Interviewer: The target is a DUF4258 domain-containing protein from Actinomycetota: MSTGPVIADSARRHAIDDRDIIHAFNHPMWFEELGDGLVMIIGPSRSAQMVEVGVVDSEAGPVIVHAMPARRKFLR

The starting nanobody, numbered sequentially along its chain, is: EVQLVESGGGVVQPGRSLRLSCAASGFPFYDYYDHWVRQAPGKGLEWIGNIDKDGSITYNPSLKSLVTISRDDSTNTLYLQMNSLRAEDTAIYYCARLPFSKRGGVTLPLSPYWGKGTLVTVSS

Structure prediction before any mutation:
């Protein structure tokens, strides 16, 4: 049984609710590799607001290390 | 070459319905996240909803009662059915497609693709 990603404390710095972070993670619209294993996912929150979610891979699975309202630079 | 082409936009009166199409061609991958988004004049992008790789559909809760998203895999076409249109639904409507593959436990997209958009104007 797969589990969802782990949300690190650093991902909560901008006060995005964990459920909105997970919603964006599961509904990717944009995806960008930023180097060193960091991937930025852009997707909607549960209220359809665009959120950027930074993810790194770990031995225990994906770890979300960054989340905030999506910045304009991640559009097309 | 890969393309997304929206069609079906135009001028409609309030209260009417409209179905938008997004024809996808040239895509070599089987796993996609397909989205509808719109942009009203002077506003940012508003996510309408998506269809994920398993065919599950998720909607913007503010629009859920007004829209239906579907996908016809035999024609590689996405649809957005809009009902009871209002002036605030005036916008350019885009489809967007994110192909992906999985490597080492991380989802890795190729390039996201956007259509050119189709303008819907709701006006009396």
């Amino acid at each position: 049984m797969s589990t969802g990603p782990v949300i690190a404390d650093s991902a909560r710095r901008h006060a995005i609710d964990d459920r909105d972070i997970i919603h964006a993670f599961n509904h990717p619209m944009w995806f960008e590799e930023l180097g060193d294993g960091l991937v930025m996912i852009i997707g909607p929150s549960r209220s359809a607001q665009m959120v950027e979610v930074g993810v790194v891979d770990s031995e225990a699975g994906p770890v979300i290390v960054h989340a905030m309202p999506a910045r304009r630079k991640f559009l097309r | 070459e890969v393309q997304l082409v929206e069609s079906g936009g135009g001028v409609v009166q309030p209260g009417r319905s409209l179905r938008l199409s997004c024809a996808a061609s040239g895509f070599p991958f089987y796993d996609y996240y397909d989205h509808w988004v719109r942009q009203a004049p002077g506003k940012g992008l508003e996510w309408i909803g998506n269809i994920d790789k398993d065919g599950s559909i998720t909607y913007n809760p503010s629009l859920k009662s007004l829209v239906t998203i579907s996908r016809d895999d035999s024609t590689n076409t996405l649809y957005l059915q809009m009902n009871s249109l209002r002036a605030e639904d005036t916008a350019i409507y885009y489809c967007a497609r994110l192909p992906f593959s999985k490597r080492g436990g991380v989802t890795l997209p190729l390039s996201p693709y956007w259509g050119k958009g189709t303008l819907v104007t709701v006006s009396s």

Designer: All structures and binding changes here are computed predictions, not observations.

Interviewer: Is the variant with binder swaps L98V and P112H predicted to bind more tightly than the start?

Designer: Yes, far more tightly, and it becomes the working design. In CDR3, the smaller V98 keeps target P28 and M29 but gives up F31. H112 keeps target W30, adds F31 and hydrogen-bonds to its backbone, which proline cannot do. That bond plausibly helps, but the swaps come together and the pose shifts.

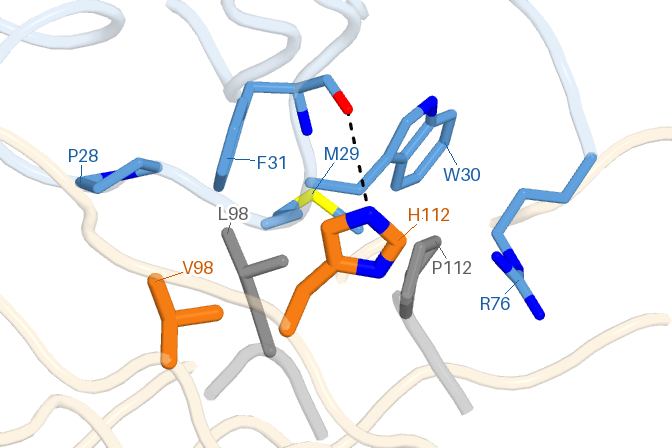
L98V and P112H beside target P28, M29, W30 and F31, with old side chains gray, new ones orange and target residues blue. The close-ups each come from a single predicted structure, whose polar contacts are dashed; the text counts only contacts that most of the models share.

Interviewer: How would you categorise D52E with L108I?

Designer: Affinity-neutral in the model, so neither is kept. Neither acid at CDR2 position 52 steadily reaches the target. In CDR3, I108 loses leucine's contact with target P62, while binder Y33 gains target H27, perhaps compensating.

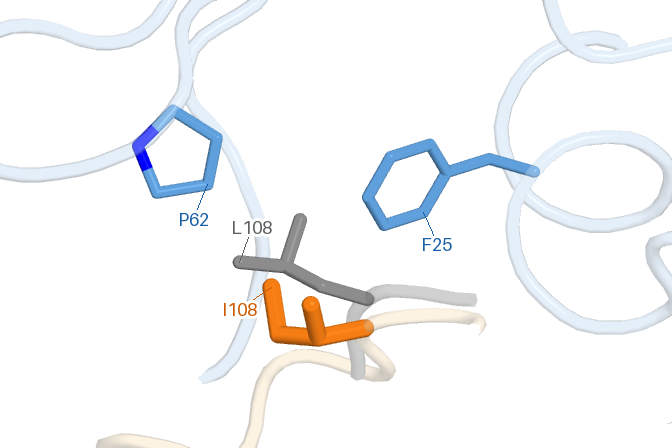
L108I with target F25 and P62.

Interviewer: Is F100L harmful or helpful?

Designer: Harmful, by prediction, so F100 stays. This CDR3 phenylalanine has no steady target contact, and leucine only grazes target P28. The cost may be indirect: binder W47, V106 and W114 lose target H23, P5 and R76, respectively.

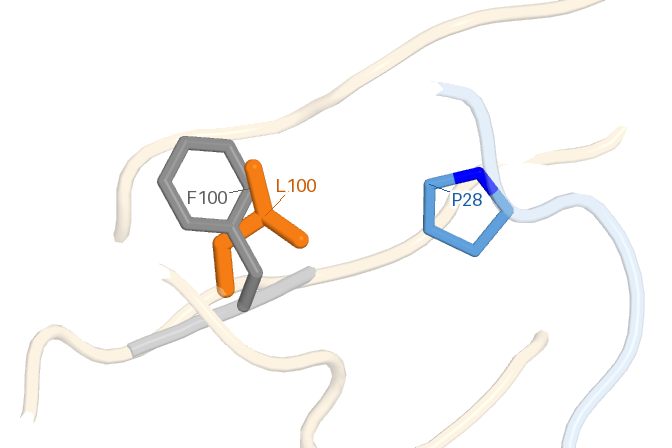
F100L with target P28.

Interviewer: Would you expect a stronger or weaker binder from H35V with H112F?

Designer: Far weaker, as modelled. H35 in CDR1 hydrogen-bonds to the target's P28 backbone and lies against its M29, while valine does neither. F112 spreads across target P28 through F31 but loses the F31 backbone bond. Extra nonpolar contact seemingly cannot replace those bonds, though the blame cannot be divided.

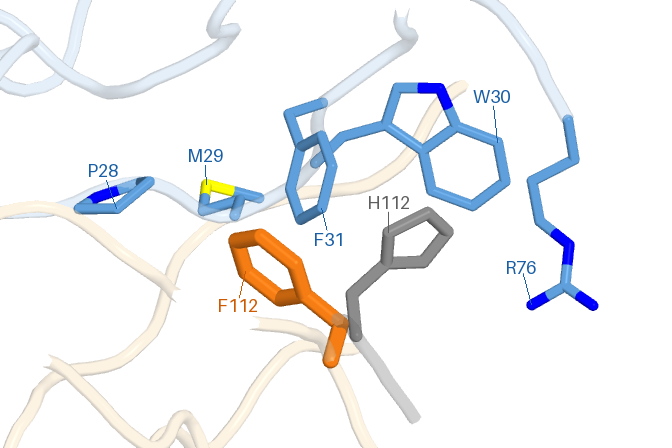
H112F with target P28, M29, W30 and F31.

Interviewer: Does G105L enhance predicted binding?

Designer: No, it reduces it. Neither residue at this CDR3 position steadily touches the target, but neighbouring V106 loses target P5 and F25, and binder L108 loses target P62. Glycine may permit a loop shape that seats them.

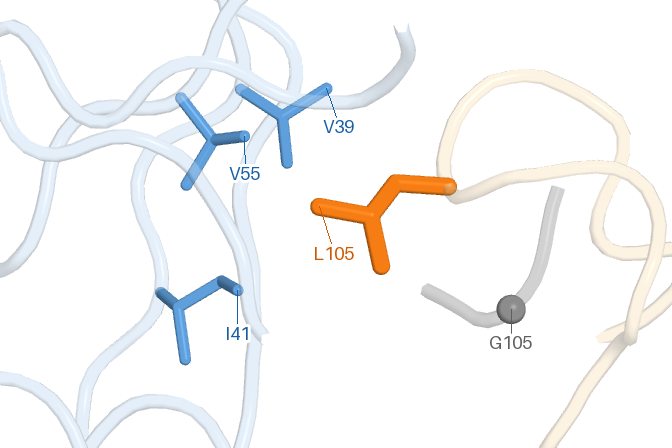
G105L near target V39, I41 and V55, with the old binder laid onto the new pose.

Interviewer: Does H35L with T58Y bind more tightly in the model?

Designer: No, predicted binding is weaker. L35 still meets target M29 but cannot bond to the P28 backbone, and binder V98 loses both those residues. In CDR2, Y58 rests against target H27, which threonine only brushed, but that apparently does not offset the losses.

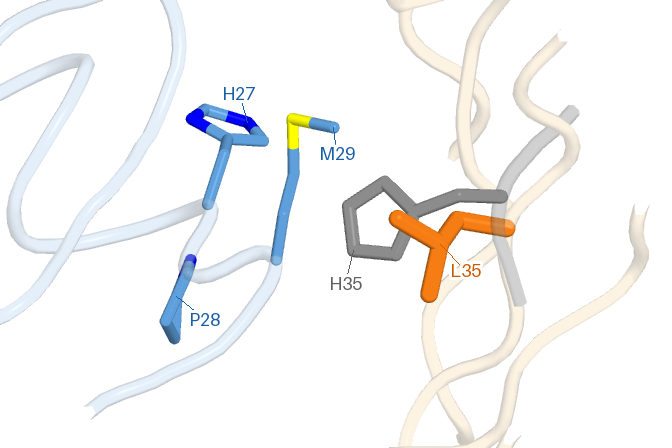
H35L with target H27, P28 and M29.

Interviewer: Which category fits L110I with H112L?

Designer: Strongly affinity-reducing, by prediction. CDR3 position 110 only skims target F31 either way. L112 retains target W30 but loses both the F31 contact and its backbone bond, making that swap the likelier cause.

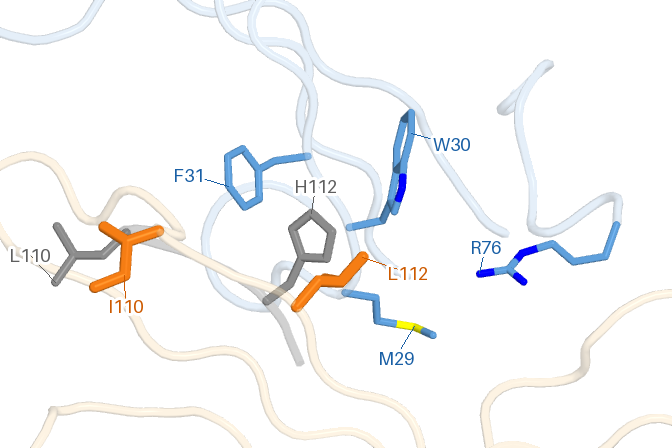
H112L and L110I with target M29, W30, F31 and R76.

Interviewer: Does V106L help or harm?

Designer: It harms predicted binding. Valine in CDR3 nestles among target P5, F25 and P62, whereas leucine keeps only P62. Binder Y33 and H112 also lose their bonds to the target backbone. Both side chains are hydrophobic, so I infer that valine's compact shape fits better.

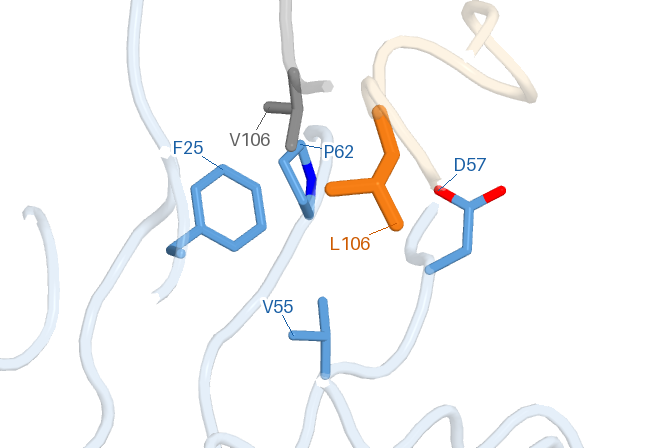
V106L near target F25, V55, D57 and P62, with the old binder laid onto the new pose.

Interviewer: Would H112Q make predicted binding stronger or weaker?

Designer: Neither. It is comparable, and H112 stays. Glutamine reproduces the contacts with target W30 and F31, including the backbone bond. That suggests hydrogen bonding matters more here than histidine's ring.

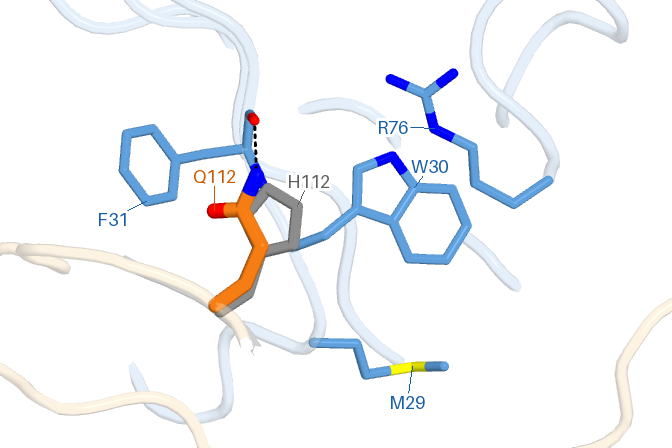
H112Q with target M29, W30, F31 and R76.

Interviewer: Does Y33L enhance modelled binding?

Designer: Yes, it does, and it joins the working design. Tyrosine in CDR1 touches target P28 and bonds to the N26 backbone. Leucine gives up that bond and sits against both target H27 and P28. A snug nonpolar fit may be worth more here than that bond.

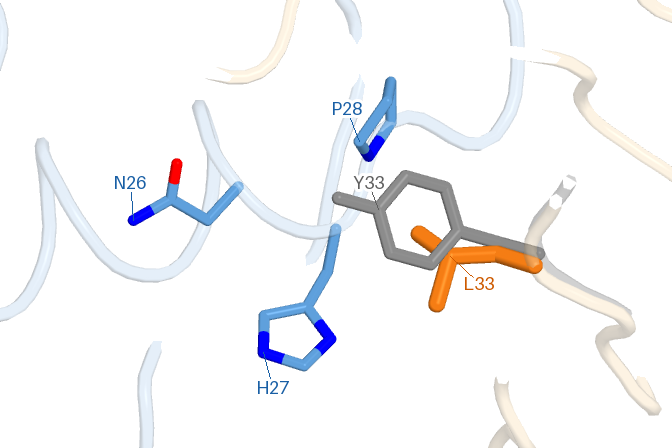
Y33L with target N26, H27 and P28.

Interviewer: Is P99E with T107S predicted to bind more tightly than that?

Designer: Yes, and both CDR3 swaps are carried forward. Position 99 has no steady target contact before or after, and 107 goes from brushing target F25 and N26 to brushing only F25. Elsewhere, binder R103 gains a salt bridge with target D57, and binder H35 and F100 gain target H27 and P28, respectively, although binder L33 and P109 lose P28. The loop may settle differently, but neither swap can take sole credit.

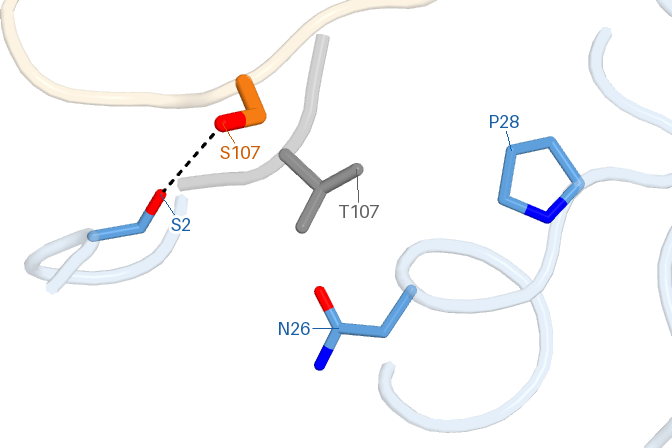
T107S with target S2, N26 and P28.

Interviewer: How would you classify N50S?

Designer: Affinity-neutral, as computed, so N50 stays. This CDR2 asparagine hydrogen-bonds to target H27, which the shorter serine hardly reaches. The bond appears dispensable.

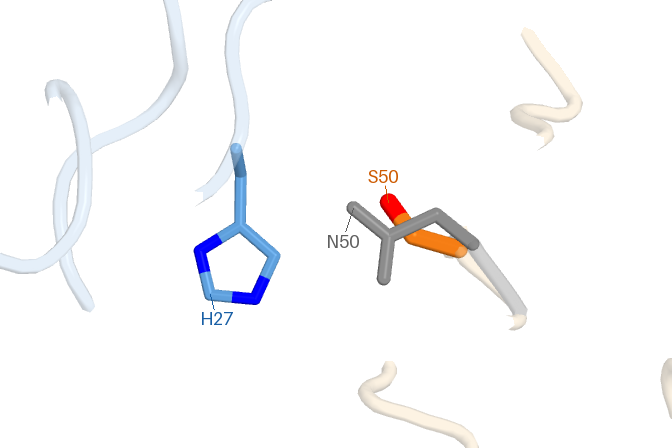
N50S with target H27.

Interviewer: Is L33D with G105K helpful or harmful?

Designer: Very harmful, the model suggests. D33 loses leucine's contact with target H27 and only grazes N26 and P28. K105 finds no steady partner, and binder V106 and L108 lose target P5 and P62, as with G105L. Lost nonpolar contact and a disturbed loop could both contribute.

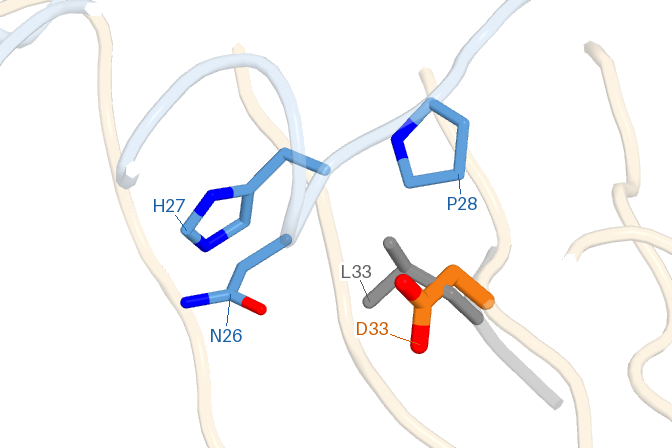
L33D with target N26, H27 and P28.

Interviewer: With L33Q and H112L, would you expect stronger or weaker binding?

Designer: Much weaker, by prediction. Q33 trades target H27 for a bond to the N26 backbone. L112 touches target M29, W30 and F31 without bonding to the backbone, and binder W114 loses its bond to target M29. This echoes the other variants with nonpolar swaps at 112, though none isolates the position.

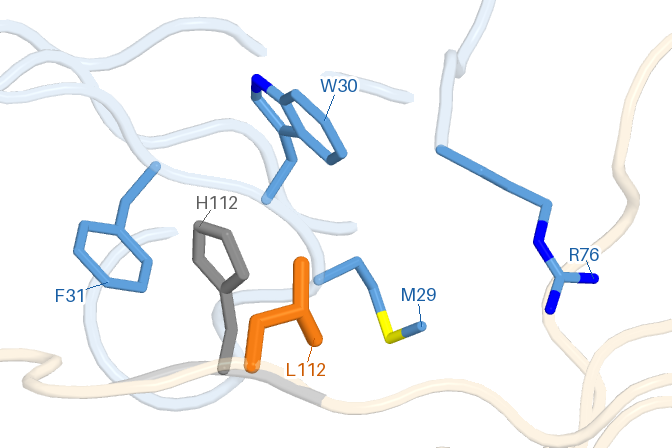
H112L with target M29, W30, F31 and R76.

Interviewer: Does S111F with H112D enhance computed binding?

Designer: No, it is essentially unaltered, and neither is kept. CDR3 position 111 only skims target F31 either way. D112 keeps target W30 and loses F31 and its backbone bond, but forms a salt bridge with target R76, which may compensate.

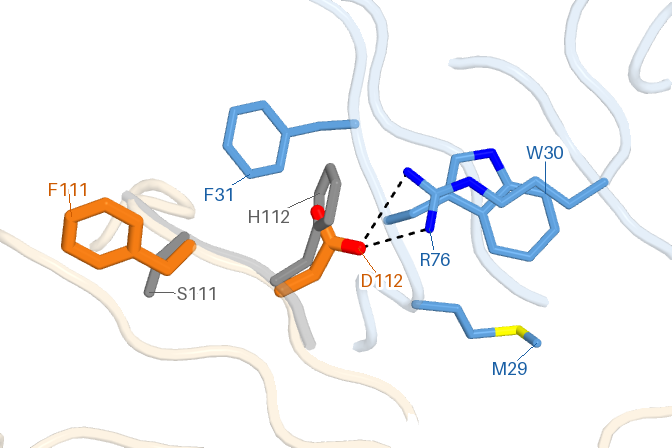
H112D and S111F with target M29, W30, F31 and R76.

Interviewer: Is L108G predicted to tighten binding?

Designer: No, to weaken it. Leucine covers target F25 and P62, and glycine has no side chain to do so. Binder V106 moves from target P5 and P62 to I41 and V55, and binder R103 loses its salt bridge, so leucine may also brace the loop.

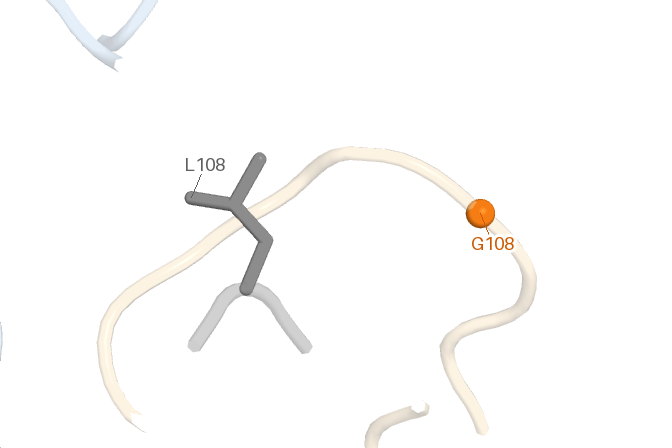
L108G, with the old binder laid onto the new pose and no target residue close enough to draw.

Interviewer: Which design is best overall?

Designer: The one carrying Y33L, L98V, P99E, T107S and P112H, which has a confidently modelled interface and is predicted to bind far better than the start: EVQLVESGGGVVQPGRSLRLSCAASGFPFYDYLDHWVRQAPGKGLEWIGNIDKDGSITYNPSLKSLVTISRDDSTNTLYLQMNSLRAEDTAIYYCARVEFSKRGGVSLPLSHYWGKGTLVTVSS

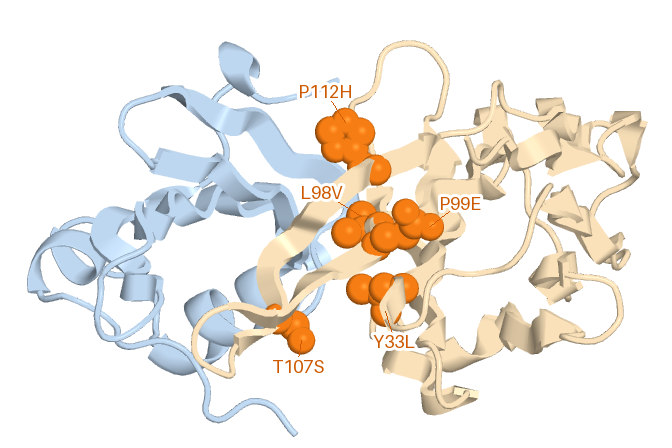
The whole final complex, target pale blue and binder pale orange, with side chains that differ from the start as orange spheres.

Interviewer: What does this target want from a binder?

Designer: The predictions favor covering the target's H27 to F31 stretch while hydrogen-bonding to its backbone. On the binder, that means leucine at 33, histidine at 35 and a polar partner at 112. Histidine or glutamine serves there, and aspartate reaching target R76 is comparable alongside S111F. Binder V98 and framework V37, W47 and W114 surround target M29, though those framework positions go untested.

They also favor a CDR3 with F100, flexible G105, and hydrophobic V106 and L108 against target F25 and P62, plus the E99 and S107 pair, which accompanies binder R103's salt bridge to target D57. They argue against enlarging binder 105 or 106, stripping the side chain from 108, and combinations that make 35 or 112 nonpolar or put aspartate or glutamine at 33.